Substitutions in an antibody Fv against a MerR-family regulator

The starting design is an antibody Fv that sits on a MerR-family transcriptional regulator from Actinomycetes, its heavy-chain loops over the target's strands and its light-chain CDR-L1 reaching the helices. All changes in binding described here are a computational model's assessment of predicted structures, and nothing is measured.

Target sequence: MSEEQIIACALGGDEQADRTEQWRRLLTTAIRSEPVREGIRFVLPVEMSGQIATLAVAEQRCCPFFDFTLRLADGRLAFEVRAPAQAATLVADLFGT

Starting design: VH: EVKLEESGGGLVQPGGSMKLSCVASGFTYTYPYMNWVRQSPEKGLEWVAEISNVGDEVGTHYAESVKGRFTISRDDSKSSVYLQMNNLRPEDTGIYYCTRDDDGPFAYWGQGTLVTVSA VL: DIVLTQSPASLAVSLGQRATISCRASESVYKFFQNQLNWFQQKPGQPPKLLIYSASNLASGVPARFSGSGSGTDFSLNIHPMEEDDIAMYFCQQIAEPPFTFGGGTKLEIK

Predicted starting complex, target first:
Amino acid sequence: MSEEQIIACALGGDEQADRTEQWRRLLTTAIRSEPVREGIRFVLPVEMSGQIATLAVAEQRCCPFFDFTLRLADGRLAFEVRAPAQAATLVADLFGT
Amino acid sequence: EVKLEESGGGLVQPGGSMKLSCVASGFTYTYPYMNWVRQSPEKGLEWVAEISNVGDEVGTHYAESVKGRFTISRDDSKSSVYLQMNNLRPEDTGIYYCTRDDDGPFAYWGQGTLVTVSA
Amino acid sequence: DIVLTQSPASLAVSLGQRATISCRASESVYKFFQNQLNWFQQKPGQPPKLLIYSASNLASGVPARFSGSGSGTDFSLNIHPMEEDDIAMYFCQQIAEPPFTFGGGTKLEIK
Repeated sequence: MSEEQIIACALGGDEQADRTEQWRRLLTTAIRSEPVREGIRFVLPVEMSGQIATLAVAEQRCCPFFDFTLRLADGRLAFEVRAPAQAATLVADLFGT
Repeated sequence: EVKLEESGGGLVQPGGSMKLSCVASGFTYTYPYMNWVRQSPEKGLEWVAEISNVGDEVGTHYAESVKGRFTISRDDSKSSVYLQMNNLRPEDTGIYYCTRDDDGPFAYWGQGTLVTVSA
Repeated sequence: DIVLTQSPASLAVSLGQRATISCRASESVYKFFQNQLNWFQQKPGQPPKLLIYSASNLASGVPARFSGSGSGTDFSLNIHPMEEDDIAMYFCQQIAEPPFTFGGGTKLEIK
């Protein structure tokens, strides 16, 4: 017997709109943006790493099913966000798909 | 001084093969995205192929017109990108540029190498 | 494939005046909070040079007289004031999805 994963996020409507704008402000200057398996990859200047990490921590507290990867290499930040298929609408809303 | 230098172009008959090389120098880091773009009077600028090395994954993408005939590859230890071209056609004729991202996409271009496919 | 249509094909502008070049995409190039549309300058015998990326971001070392605007499917490159160094071909490119396609180019001359 498998247990169903409960997908829940603590953000309400106004809070989600604010969070989407926070992500937009950070991600709008990415050098590259592309879909990846189960998520999205953004390539940003490495200097963005602190701000991205801070917001990712806050996001994961509200939406614990987000899987964030930050790879600092080659003078750039590769930022990836992945989530289960049940969260696809929220990913689209929060990360501009 | 930052530089991309293509080589390996020349005259080849239809159905022939050719391998292009691009050597990058003066860059502090190997960048994850490298591309080949070609240019001809008839078709203008035409993207050919991309190779990426982001995280532990190598990705490749090709224009439909070259898929199955061309192979992009990279050797980061030599700061090099390659384009193996097989079963060449007259419509593959053009100047082939190697490009690299930096603080913007397609930020650096080499001077190009001429490929002429003619009987 | 996303087709990019540039207009005009050729444009002559007096020194000091404004040059405006248009690029229209067959479908939206807006993805992941970015208009994935780039602009390049090419002078005879040289490779293309990146001017603008993501519709409006000025590339490093490009003079502030270049600017980009637009969203979705309709984009413009503006040059003001026009200088003699700006005589070139100009191309738009989308990178919203492969294949990454280019516009047909616009020849810019001094009137």

Binder residues carry H: or L: for the heavy or light chain, target residues have no prefix, and numbering is sequential along each chain. H:E50 and H:D101 form salt bridges with R32, while H:Y33 lies against R32, E34 and V43. H:Y29 meets the D74–G75 loop, H:V54 rests on R41, and H:Y31 and H:D102 hydrogen-bond with R76. L:F32 and L:F33 cover a partly hydrophobic surface that includes L27, I40, F42 and F95, with L:Q34 alongside. Each trial is made from and compared with the reference, the best design so far.

1. What does H:P105V do in CDR-H3? It brings a large predicted loss. The proline only grazes I31 and R32, yet with valine the Fv cannot be placed reliably. Such light contact does not explain the result; proline's restricted backbone may help shape the loop.

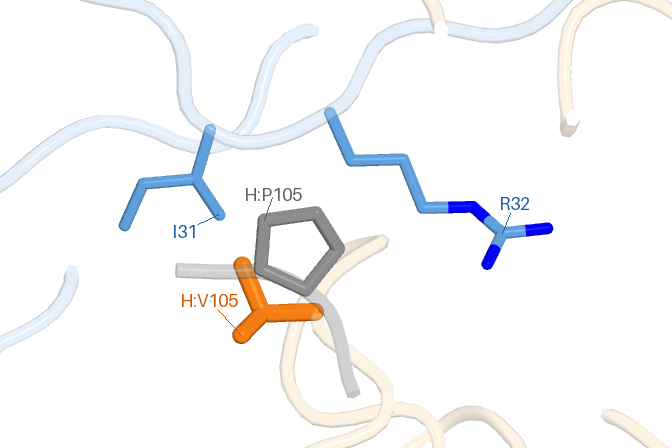
H:P105V beside I31 and R32, with the old side chain gray, the new one orange and target residues blue. Throughout, dashed lines are the polar contacts of just the one model drawn; a bond that most other predictions lack is treated as absent in the text.

2. Does shortening an acid in CDR-H2, with H:E57D, matter? Predicted binding is essentially unchanged. The glutamate has no lasting partner, whereas the aspartate forms a salt bridge with R41. The attraction may only repay the cost of taking both charges away from water.

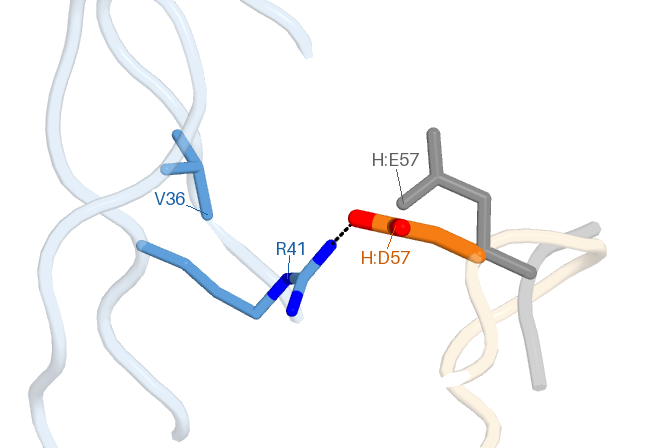
H:E57D with V36 and R41.

3. How does CDR-L1 respond to L:Q34Y? The predicted effect is strongly negative. Glutamine fits against T28 and A30, hydrogen-bonding to their backbone and to S33, while the tyrosine variant finds no convincing position. A rigid aromatic ring is probably too bulky here.

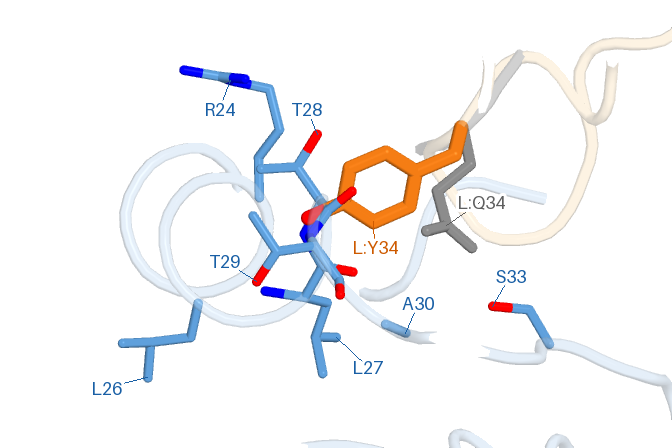
L:Q34Y laid onto the reference pose, near T28, A30 and S33.

4. What about L:Q34L at the same position? This is predicted to be about neutral. Leucine gives up the hydrogen bonds but lies against T28, A30 and R32. Elsewhere, L:F33 trades T20 for F42, and H:Y31 stops packing against R76. Nonpolar contact can apparently stand in for glutamine's polar bonds.

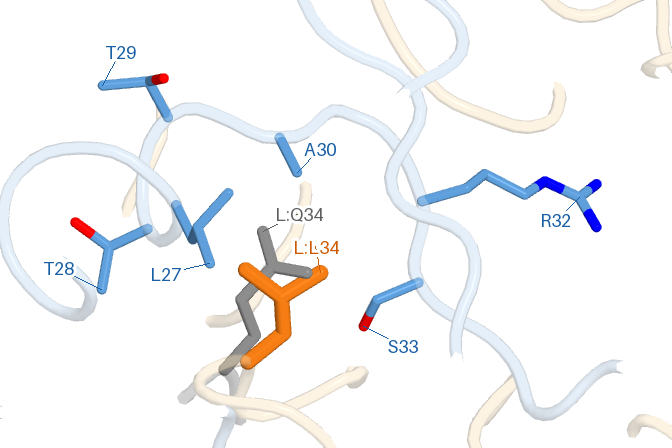
L:Q34L among T28, A30, R32 and S33.

5. What follows from H:Y29A/H:N35R in CDR-H1? The pair is predicted to impair binding. Alanine keeps tyrosine's contact with D74 but not G75. Arginine puts a positive charge near R32, which the asparagine only brushed, and H:D101 loses its bridge to R32 while meeting I31. Repulsion is a plausible cause, though neither substitution is tested alone.

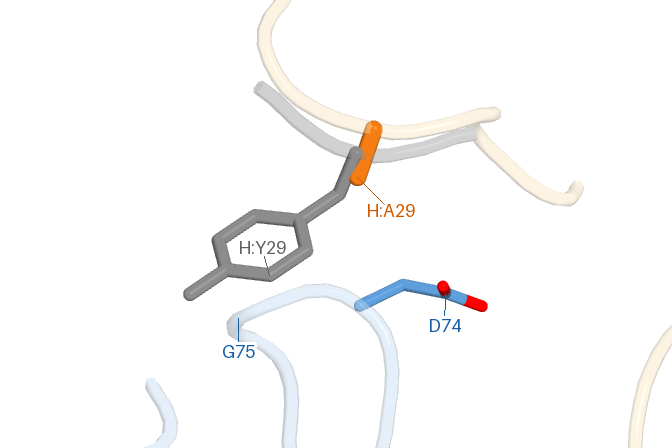
H:Y29A beside D74 and G75.

6. And H:D101P/L:Q36H, in CDR-H3 and CDR-L1? The prediction hardly moves. Proline gives up the salt bridge to R32 and just skims I31, while histidine turns a faint contact with S33 into a hydrogen bond. Either the changes offset each other or this bridge is dispensable while H:E50 still pairs with R32.

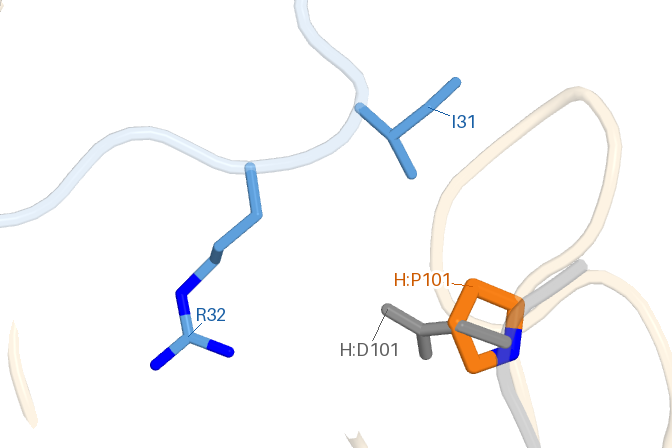
H:D101P with I31 and R32.

7. What happens when H:Y33Q replaces a CDR-H1 ring with an amide? Predicted binding stays about level. Glutamine retains R32 but lets go of E34 and V43, and the H:E50 bridge to R32 disappears. Meanwhile H:T30 gains a backbone hydrogen bond with D74 and H:Y31 shifts its packing from R76 to R71, which may compensate.

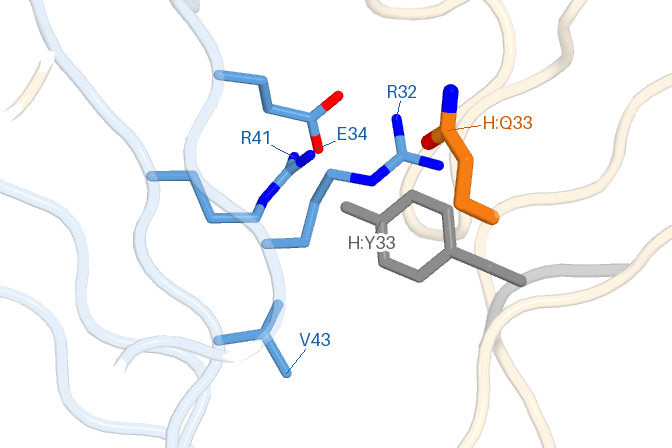
H:Y33Q near R32, E34 and V43.

8. How does H:D101Y/L:F33I fare, changing CDR-H3 and CDR-L1 together? The predicted loss is large. In the reference, the aspartate pairs with R32 and the phenylalanine nestles against helical residues including W23, R24, L27 and F95. The variant has no dependable binding arrangement. Tyrosine's bulk or isoleucine's branching next to the backbone could be responsible.

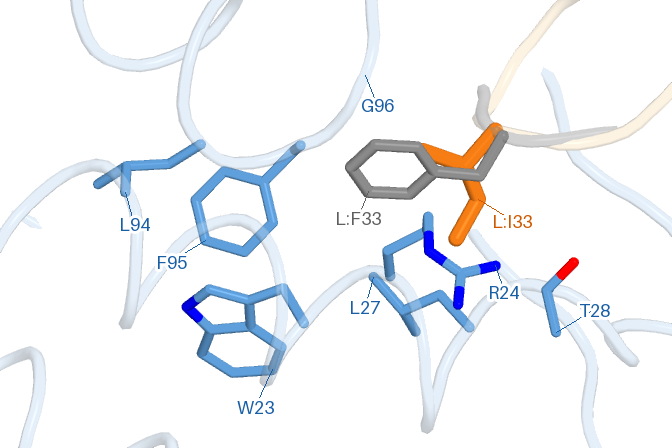
L:F33I laid onto the reference pose, among W23, R24, L27 and F95.

9. What of H:D103P/L:F32L/L:F33W, in the same loops? It is predicted to impair binding severely. H:D103 lies at the fringe, by I31 and R76, but L:F32 covers S33 to P35, I40 and F42, and L:F33 meets the helices. With all three changed, the complex cannot be modelled with confidence. Tryptophan may crowd the helices, leucine may fit poorly, or proline may distort CDR-H3.

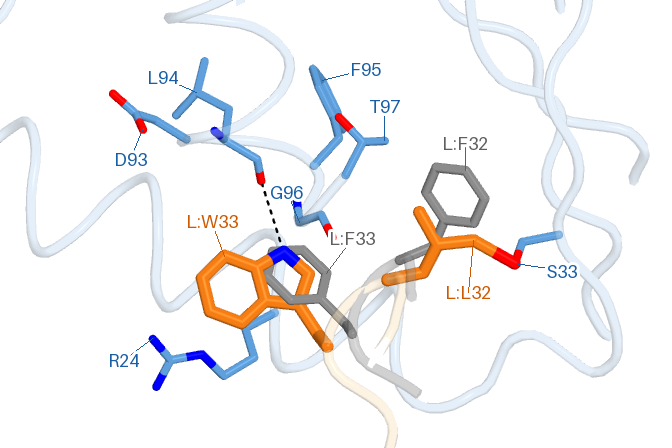
L:F32L/L:F33W with R24, S33, F95 and G96.

10. Where does H:E50G/H:D101P/L:F100L lead, across CDR-H2, CDR-H3 and CDR-L3? To a large predicted loss. Both acids that pair with R32 are removed, along with a ring that lightly touches it, and no trustworthy placement emerges. Since each bridge is lost separately without harm in trials 6 and 7, R32 may need some acidic partner, although glycine could also loosen the fold.

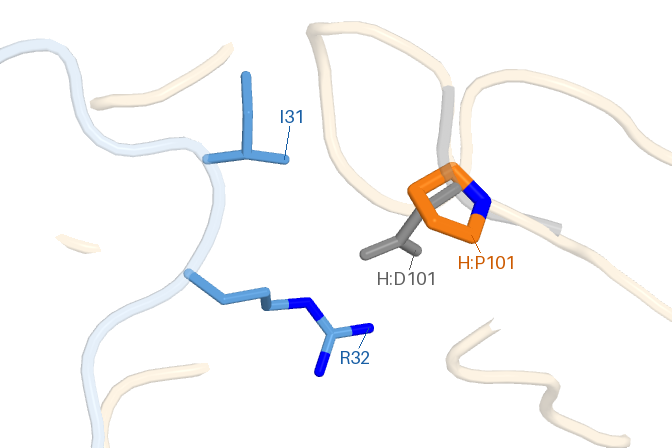
H:D101P laid onto the reference pose, beside I31 and R32.

11. How much does L:Q34E, turning a CDR-L1 amide into an acid, change things? Its predicted effect is strongly negative. Glutamine's hydrogen bonds to T28, A30 and S33 give way to an uncertain placement. Glutamate has a similar shape but cannot donate to backbone carbonyls. Neither can the tolerated leucine, so negative charge near those oxygens is the likelier problem.

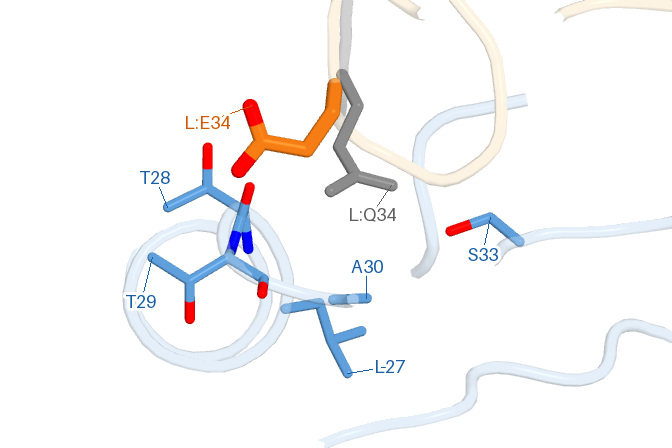
L:Q34E laid onto the reference pose, near T28, A30 and S33.

12. What does a ring in CDR-H3, from H:D103Y, do? It makes no appreciable predicted difference. The aspartate's glancing contacts with I31 and R76 are exchanged for packing against P45, perhaps too peripheral to matter. The starting design is still the reference.

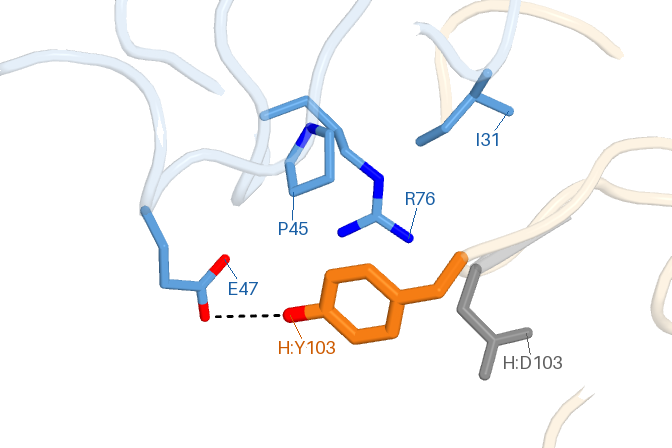
H:D103Y with I31, P45 and R76.

13. What comes of H:Y31T/H:S52N, in CDR-H1 and CDR-H2? A predicted gain, and the pair enters the reference. Threonine abandons tyrosine's hold on R76, and asparagine just reaches R41 where serine had no stable contact. Their neighbours do more: H:T30 hydrogen-bonds to D74, and H:V54 makes a backbone hydrogen bond with R71. The benefit may come from the loops settling differently, and cannot be assigned to either substitution.

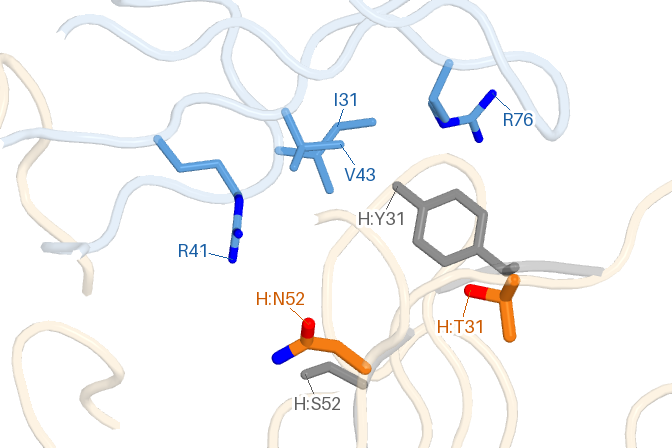
H:Y31T/H:S52N near R41, V43 and R76.

14. How does a larger CDR-H2 side chain, H:V54F, behave? It is predicted to improve binding and is carried forward. Valine packs against R41 alone, whereas phenylalanine spans R41, V43 and A78, probably covering more of the strands' nonpolar surface. H:N53 gains a hydrogen bond to D74 and H:D56 a salt bridge to R41, while the backbone bond with R71 and a bond from L:Q36 to S33 are lost.

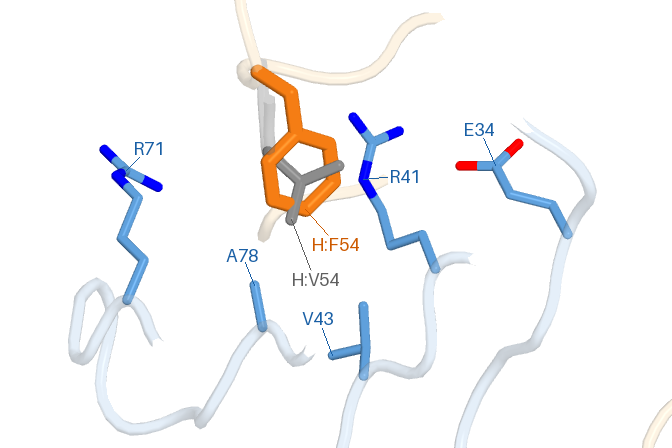
H:V54F with R41, V43, R71 and A78.

15. What if three CDR-L1 neighbours change at once, as L:F32Y/L:F33L/L:Q34K? The predicted effect is positive, and all three join the reference. Tyrosine keeps most of the old ring's contacts, including the backbone bond with G96, but releases P35 and T97. Leucine stays against R24, L27, L94 and F95, losing T20, W23 and its own backbone bond with G96. Lysine, whose amine suits carbonyl oxygens, still bonds to the T28 and A30 backbone, though not to S33. Elsewhere H:D101 meets I31 and L:F100 meets R32, but H:D56 nears the like-charged E34, and the links from H:N53 to D74 and H:D103 to R76 go. These mixed changes single out no cause.

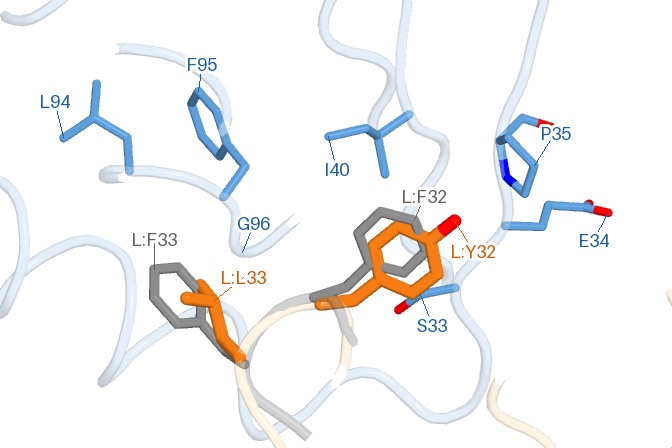
L:F32Y/L:F33L among S33, E34, I40, F95 and G96.

16. How does a flexible nonpolar chain in CDR-H1, H:Y33M, compare? It gives a predicted loss and is not kept. Methionine holds R32 but loses E34 and V43. H:N52 picks up a hydrogen bond to E34, and H:D56 leaves that acid but also its bridge to R41, while L:F100 parts from R32. Glutamine sheds the same direct contacts harmlessly in trial 7, so the surrounding changes or the different reference may decide the outcome.

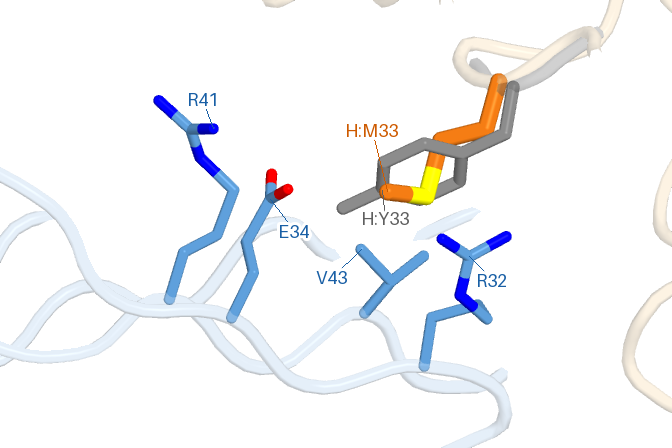
H:Y33M near R32, E34, R41 and V43.

The best design overall comes from trial 15 and carries H:Y31T/H:S52N/H:V54F/L:F32Y/L:F33L/L:Q34K, with a confidently modelled interface and a large predicted gain over the start.

Final design: VH: EVKLEESGGGLVQPGGSMKLSCVASGFTYTTPYMNWVRQSPEKGLEWVAEINNFGDEVGTHYAESVKGRFTISRDDSKSSVYLQMNNLRPEDTGIYYCTRDDDGPFAYWGQGTLVTVSA VL: DIVLTQSPASLAVSLGQRATISCRASESVYKYLKNQLNWFQQKPGQPPKLLIYSASNLASGVPARFSGSGSGTDFSLNIHPMEEDDIAMYFCQQIAEPPFTFGGGTKLEIK

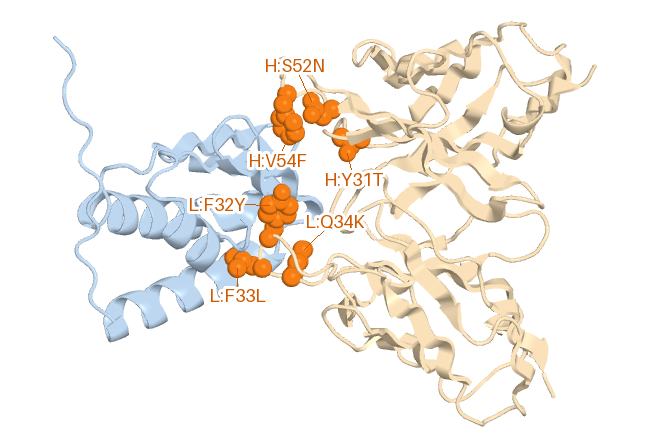
The final complex, with the target pale blue, the binder pale orange and side chains that differ from the start as orange spheres.

So what does this target want from a binder? On the strands, the predictions favor an aromatic H:F54 over R41, V43 and A78, with H:Y33 retained across R32, E34 and V43. They favor acids facing the arginines: H:E50 and H:D101 at R32, H:D56 at R41 and H:D102 at R76, although an extra salt bridge need not help. H:T31 and H:N52 are favored as a pair. In CDR-L1, the preferred combination is a ring at L:32, leucine against the helices at L:33, and a slender hydrogen-bond donor at L:34.

The predictions argue against an acid or a bulky ring at L:34, valine in place of H:P105, and methionine at H:33. Less certainly, because these come from combined substitutions, they disfavor putting positive charge beside R32, stripping away its acidic partners, and placing isoleucine or tryptophan at L:33.